The target was a DUF2141 domain-containing protein from Vibrio, with the sequence: MKLHKWFMVLSAFVTQAAASEDAVAAATDSLTVEVEVTGIDVARGGDVIVFVFAEEGFPKQHDKALQSKVMPVNGDTQHFEFNVQQSNLAIKVLHDEDGTGKVSKNWTGVYPSEGLGFSNDQKVTLLGAPTYRNSVVNLNEQSARLQIAILYP

Its binding site lay mostly in loops and was engaged by a three-helix, 93-residue minibinder with the starting sequence: DEEEEFEDIVENVSKVLNQGPQPELDPDEVREALKNLRRVINHFRLRVEELREDAEENPDDEEKIELYERAKKFLERAERYYRRLKRILERLQ

This is the structural model for those sequences.
Amino acid sequence: MKLHKWFMVLSAFVTQAAASEDAVAAATDSLTVEVEVTGIDVARGGDVIVFVFAEEGFPKQHDKALQSKVMPVNGDTQHFEFNVQQSNLAIKVLHDEDGTGKVSKNWTGVYPSEGLGFSNDQKVTLLGAPTYRNSVVNLNEQSARLQIAILYP
Amino acid sequence: DEEEEFEDIVENVSKVLNQGPQPELDPDEVREALKNLRRVINHFRLRVEELREDAEENPDDEEKIELYERAKKFLERAERYYRRLKRILERLQ
């Protein structure tokens, strides 16, 4: 007879998936990192995405991120929380204005002008994106509450 | 893909020059960015000429005309950033 209750909880589909992976397992040994994203240009709409990386794939290979979370834009400051199993991480923030991960970056298409943010106040330079070495934070030695500002091109 | 690299070169320069108040730029980084932009410009000068000829040979083909116009605009953007960084470098020396 509990199946009906579980089915009703399943109708809150998003919360159940998050709860089953997040709350119970995390209570044992995980570290909590809080990310405050600032400088959000609300008028652009779309979503803010926060990616949590180890060294592999940082910063451009989003499919190599350890975790990511997406929130619709709803203010100039938004908060994200992650439960992680390692203390050395780099954080990337992306303002994804139209929700597409396409090849529109070539000269035959529209060049994306999306806002970016990185841990340790790292930013794109004339020669490329930030490195993992310069972006990494250690949650055991530093605050697990990070503030990352979005910069727009 | 070489043209994807060229798009990244121009976009990185765009992000640096258009983001907030400009911090003092490292002259060595500016010199390297100028080298990278020269590679883009040299490639696209040839590419734009090829696309112009193809569009002229096919005046009713809207896709060829649009491709030429996009390549031309991209080249012009790269050339504007090159000139802007050149002026920046001259002031740093």
């Amino acid at each position: 007879m509990k199946l009906h209750k579980w089915f009703m909880v399943l109708s809150a589909f998003v919360t159940q998936a998050a709860a089953s992976e997040d709350a119970v397992a995390a209570a044992t040994d995980s570290l909590t990192v809080e990310v405050e994203v600032t400088g959000i240009d609300v008028a652009r709409g779309g979503d803010v995405i926060v990616f949590v990386f180890a060294e592999e794939g940082f910063p451009k290979q989003h499919d190599k991120a350890l975790q990511s979370k997406v929130m619709p834009v709803n203010g100039d400051t938004q908060h994200f929380e992650f439960n992680v199993q390692q203390s050395n991480l780099a954080i990337k923030v992306l303002h994804d204005e139209d929700g597409t991960g396409k090849v529109s970056k070539n000269w035959t298409g529209v060049y994306p002008s999306e806002g970016l943010g990185f841990s340790n106040d790292q930013k794109v330079t004339l020669l490329g994106a930030p490195t993992y070495r310069n972006s990494v934070v250690n949650l055991n030695e530093q605050s697990a509450r990070l503030q990352i500002a979005i910069l727009y091109p | 893909d070489e043209e994807e690299e060229f798009e990244d070169i121009v976009e990185n320069v765009s992000k640096v020059l258009n983001q907030g108040p400009q911090p003092e730029l490292d002259p060595d980084e500016v010199r390297e960015a100028l080298k990278n932009l020269r590679r883009v410009i040299n490639h696209f000068r040839l590419r734009v000429e090829e696309l112009r000829e193809d569009a002229e040979e096919n005046p009713d083909d809207e896709e060829k005309i649009e491709l030429y116009e996009r390549a031309k605009k991209f080249l012009e953007r790269a050339e504007r950033y090159y000139r802007r960084l050149k002026r920046i470098l001259e002031r740093l020396q």

In the starting complex, binder helix 1 ran from target W107, past a salt bridge with target K60, to a hydrophobic surface including target L116, V124, L126 and P153. Helices 2 and 3 added contacts around target W107 and L126. All structures and outcomes were computed, and none was confirmed by experiment. Each mutant was compared with its parent, the best design at that point.

## Mutant 1

When E3Y/V16L was applied, predicted binding weakened sharply. In the parent, binder E3 hydrogen-bonded to target W107, and binder V16 rested against target T125 and L126. The mutant could not be placed reliably on the target. Either larger side chain may have fitted poorly, but their effects were not separated.

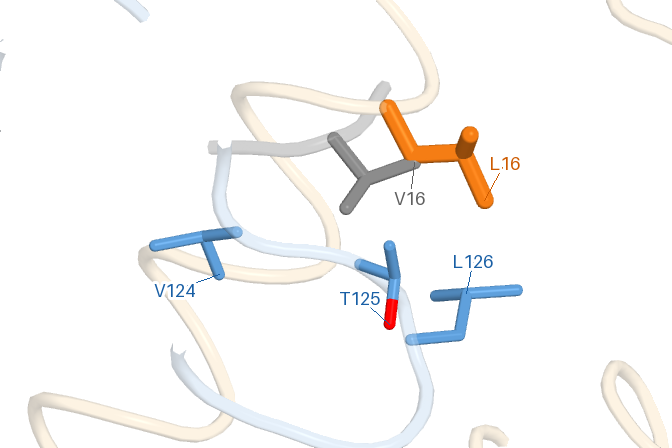
V16L is shown near target V124, T125 and L126, with the old side chain gray, the new one orange and target residues blue. Dashes in these pictures mark polar contacts in a single prediction; a bond that most other predictions lack is treated as absent in the text.

## Mutant 2

V13I/K15W greatly strengthened predicted binding and was carried forward. In helix 1, binder I13 kept the contact that valine had made with target L126. Binder W15 retained the lysine's contacts with target L116, V124 and P153 and added L151 and Y152. The broad indole ring plausibly covered this nonpolar patch better than a flexible, charged side chain, although neither substitution was tested alone. The binder also shifted, bringing its L17 against target L126 while its E3 and E7 lost packing against target W107 and K105, respectively.

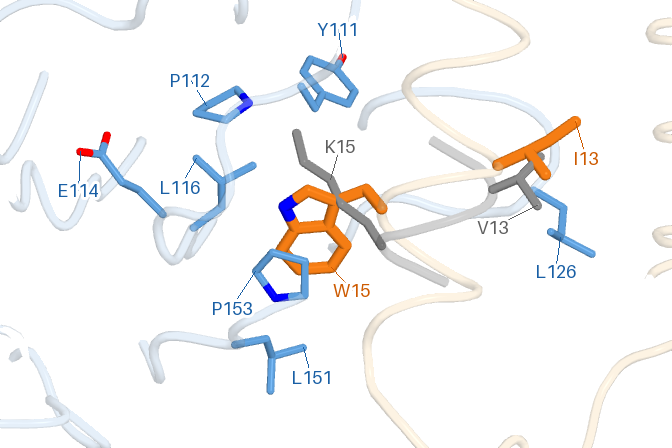
V13I/K15W is shown with target residues including L116, L126, L151 and P153.

## Mutant 3

As a variant of the new parent, N18K/E32M was predicted to be about equally effective. Binder position 18 still lay against target P153, and position 32, in helix 2, against target L127. The more hydrophobic methionine found no additional partner, and binder L17 lost its contact with target L126.

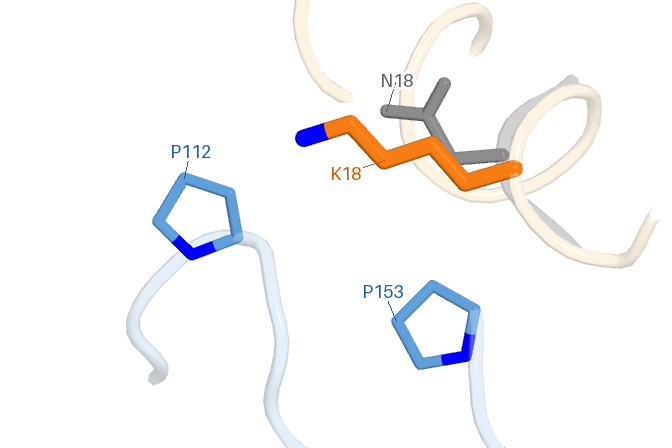
N18K is shown beside target P112 and P153.

## Mutant 4

With N18K/L51A, the binder was expected to bind about as well as the parent. Lysine again preserved the contact with target P153, and binder L17 again lost its packing against target L126. Binder position 51, in helix 2, had no stable target contact as leucine or alanine, consistent with the tolerance of a shorter side chain.

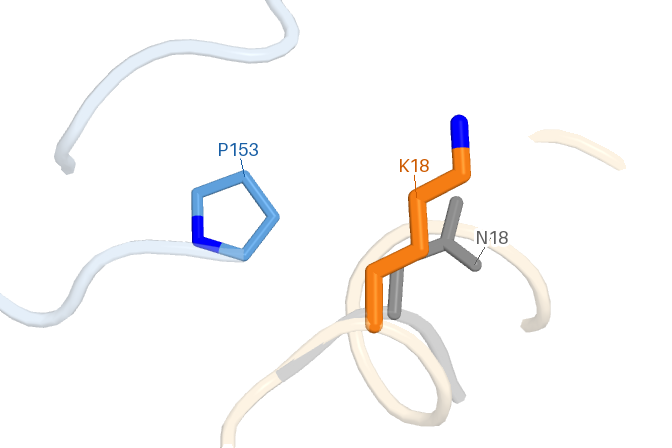
N18K is shown beside target P153.

## Mutant 5

When L17P/N18R was introduced, modelled binding became far weaker, and no reliable complex emerged. In the parent, these residues at the end of helix 1 touched target L126 and P153, respectively. Proline lacks the backbone amide hydrogen used in helical bonding and may have distorted the segment next to binder W15. The tolerance of lysine at position 18 made arginine the less likely cause, without excluding it.

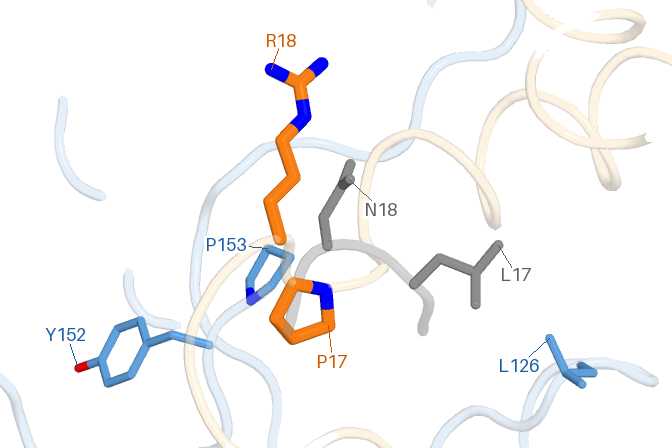
L17P/N18R is overlaid on the parent's pose, near target L126, Y152 and P153.

## Mutant 6

N12Q/R77L left predicted binding essentially unchanged. At binder position 12, the longer amide met the same target residues, V124 and G128. In helix 3, binder R77 had only grazed target T108 and V110, so little appeared to be lost when leucine made no lasting contact.

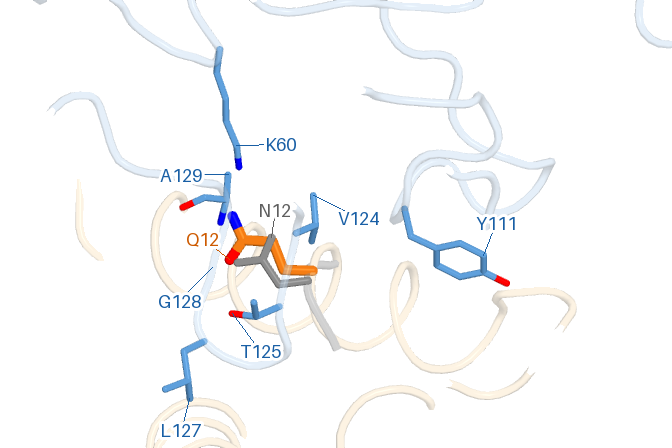
N12Q is shown with target residues including V124 and G128.

## Mutant 7

Relative to the parent, L17V/E29D was a similarly effective binder in the predictions. Both side chains became shorter, reducing the packing of binder position 17 against target L126, and of helix 2 position 29 against target L127, to marginal contact. Neither interaction therefore seemed essential.

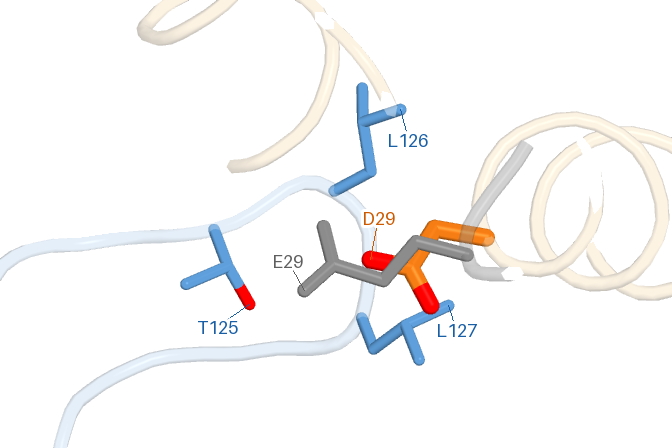
E29D is shown near target T125, L126 and L127.

## Mutant 8

With E3A/A33S, the binder was predicted to bind about equally well. Alanine removed a faint contact between the start of helix 1 and target W107. At binder position 33 in helix 2, serine, which is also small, skimmed target L126 and L127 as alanine had.

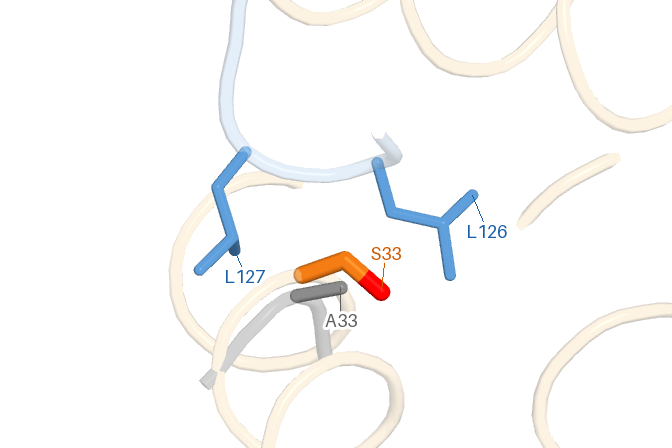
A33S is shown near target L126 and L127.

## Mutant 9

When N18D/A33E was applied, predicted binding fell steeply. Binder N18 had contacted target P153, and binder A33 had lain at the edge of target L126 and L127. The mutant gave no dependable pose from which to read new contacts. Both substitutions put negative charge beside nonpolar residues, where shedding water is costly, and either could have been responsible.

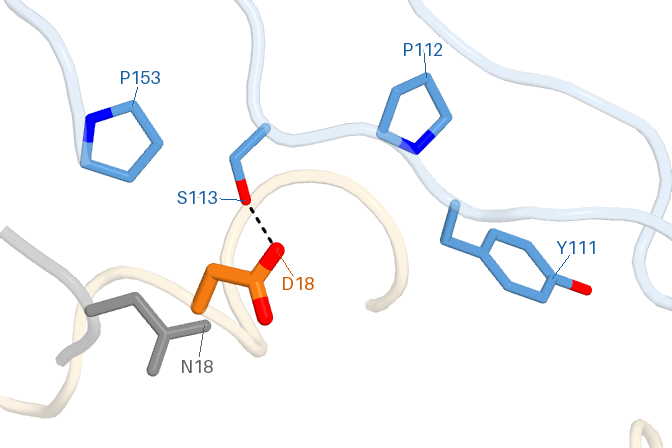
N18D is shown with target Y111, P112, S113 and P153.

## Mutant 10

W15F/Q19H weakened predicted binding. Binder F15 still reached target L116, V124, L151 and P153, but no longer Y152. In the following loop, binder Q19 had packed against target P153, whereas histidine only brushed target L151, Y152 and P153. Binder L17 also lost contact with target L126. Thinner coverage of the target's C-terminal residues was a likely explanation, to which both substitutions may have contributed.

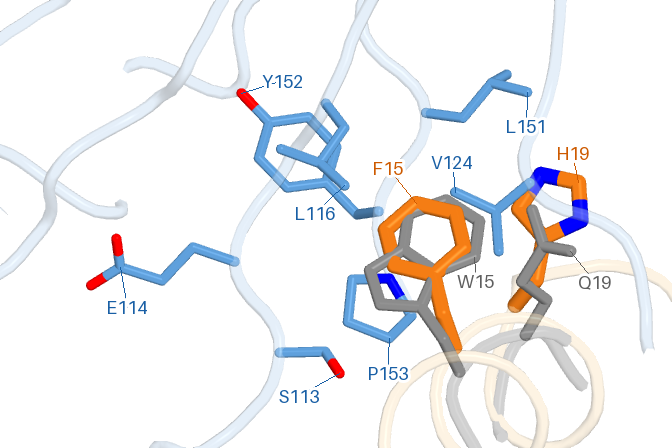
W15F/Q19H is shown with target residues including L116, V124, L151, Y152 and P153.

## Mutant 11

As a variant of the parent, E11W/N18L was computed to be a comparable binder. In helix 1, binder E11 had touched target V110, whereas tryptophan met target V103, P112 and V124 and hydrogen-bonded to the backbone of target S104. Binder L18 kept target P153 and added Y111 and P112. Gains elsewhere included a salt bridge from binder D8 to target K105, but binder V16 and L17 lost contact with target V124 and L126, respectively. These gains and losses may have offset each other.

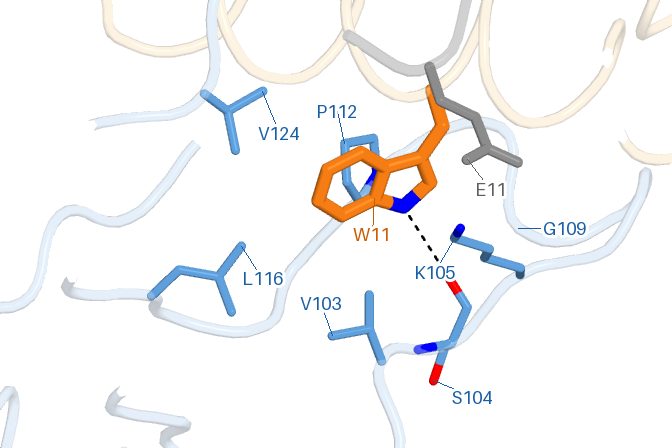
E11W is shown with target residues including V103, S104, P112 and V124.

## Mutant 12

With D8S/E29Y, the binder was expected to bind much as before. The salt bridge from binder position 8 to target K60 became a hydrogen bond. Tyrosine extended the contact of binder position 29 from target L127 to T125 and L126, and binder E11 gained target P112. The added packing may have balanced the lost charge pair, or both may have mattered little.

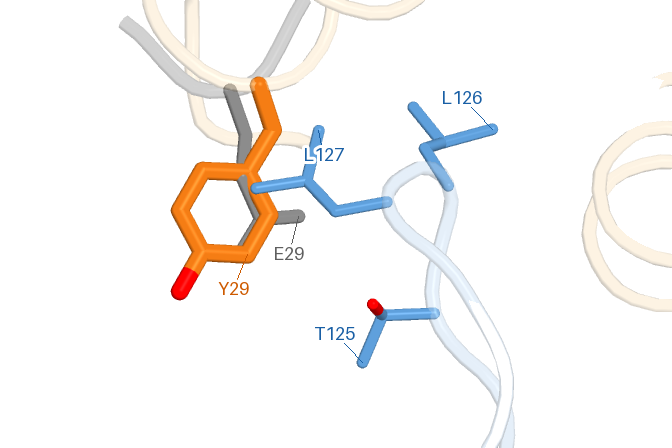
E29Y is shown near target T125, L126 and L127.

## Mutant 13

When N12W/L67I was introduced, predicted binding stayed about the same. Binder W12 kept target V124 and G128 and added L116 and A129, while binder E29 gained packing and a backbone hydrogen bond with target L126. In helix 3, isoleucine lost the contact that binder L67 had made with target W107. A further large ring in helix 1 thus brought no net benefit in this pairing.

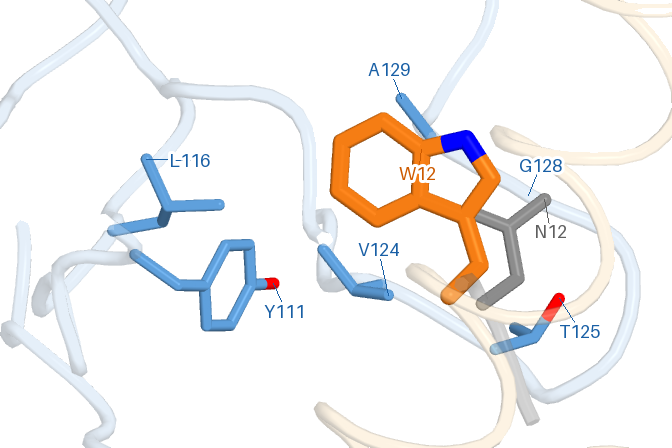
N12W is shown with target residues including L116, V124, G128 and A129.

## Mutant 14

N42D/Y81D strengthened predicted binding and was carried forward. Binder positions 42 in helix 2 and 81 in helix 3 made no stable target contact before or after substitution, and binder L17 lost its packing against target L126. The contacts did not explain the gain. An indirect effect of the added negative charge or of altered helix packing was possible.

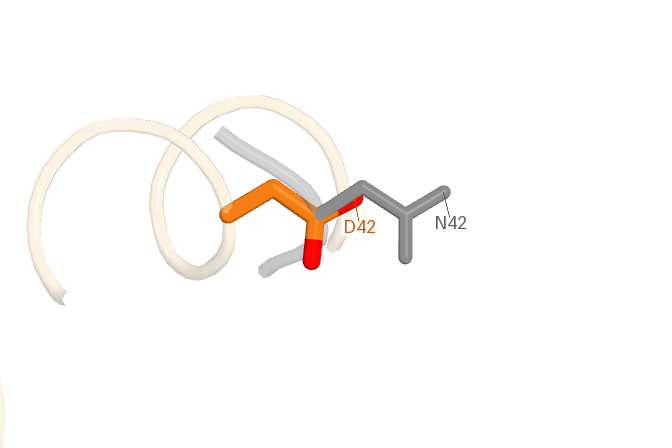
N42D is shown, with no target residue close enough to be drawn.

## Mutant 15

As a variant of this new parent, N18K/L51A was again predicted to be about equally effective. Binder K18 maintained the contact with target P153, alanine removed a slight contact between binder L51 and target W107, and binder E11 gained target Y111. The pair was therefore tolerated in both backgrounds.

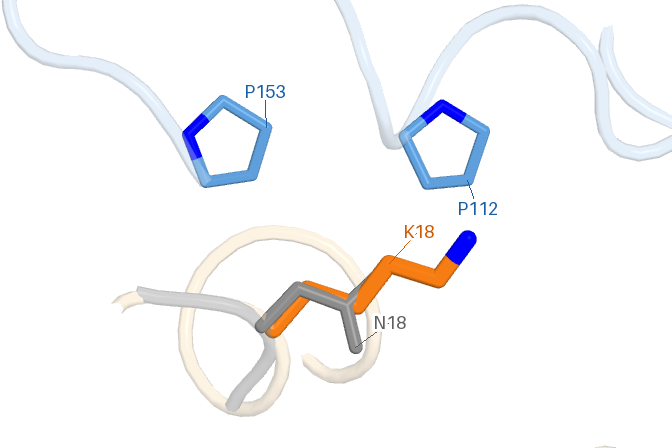
N18K is shown near target P112 and P153.

## Mutant 16

With E69R/E90R, the binder was predicted to bind about as well as the parent. Neither helix 3 position engaged the target consistently as glutamate or arginine. The tolerance of both charge reversals argued against overall negative charge as a simple explanation for mutant 14.

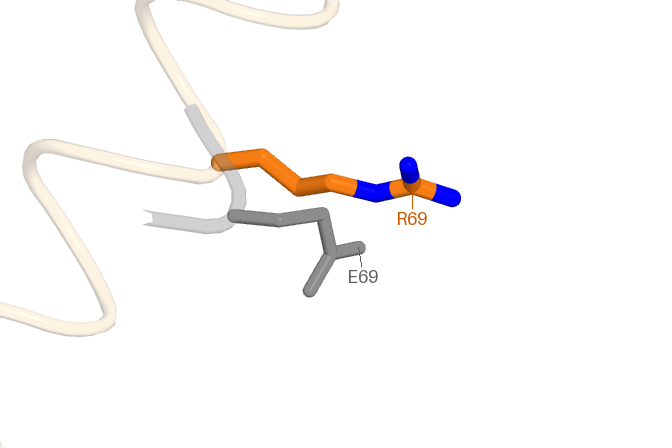
E69R is shown, with no target residue close enough to be drawn.

## Final design and target preferences

The best design was mutant 14, which carried V13I/K15W/N42D/Y81D. It had a confidently modelled interface and was predicted to bind far better than the starting design.

Its sequence was: DEEEEFEDIVENISWVLNQGPQPELDPDEVREALKNLRRVIDHFRLRVEELREDAEENPDDEEKIELYERAKKFLERAERDYRRLKRILERLQ

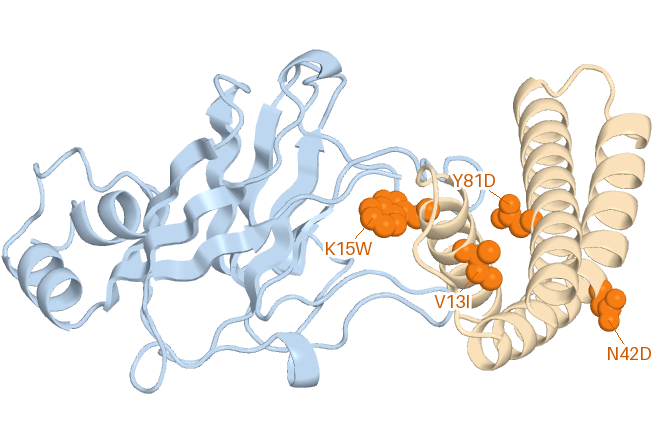
The final complex is shown with the target pale blue, the binder pale orange and side chains that differ from the start as orange spheres.

The predictions favored a largely hydrophobic interface carried by binder helix 1. Tryptophan at binder position 15 covered target P112, L116, V124, L151, Y152 and P153 and hydrogen-bonded to the backbone of target E114. Branched nonpolar residues at binder positions 13 and 16 met target L126, and binder Q19 hydrogen-bonded to the backbone of target Y152. Acidic binder D8 and E11 paired with target K60, although each could be replaced in a double mutant. Binder E7, F44, L67 and A71 surrounded target W107. Away from the interface, aspartates at binder positions 42 and 81 were favored as a pair, for unresolved reasons.

Extra contacts from large aromatic residues at binder positions 11, 12 and 29 gave no predicted advantage in the pairs tested. The predictions disfavored W15F/Q19H and, more strongly, E3Y/V16L, L17P/N18R and N18D/A33E. Within the limits of paired substitutions, they favored keeping binder I13, W15, V16 and Q19, retaining a small residue at position 33, and avoiding proline in helix 1 or new acidic side chains at positions 18 and 33.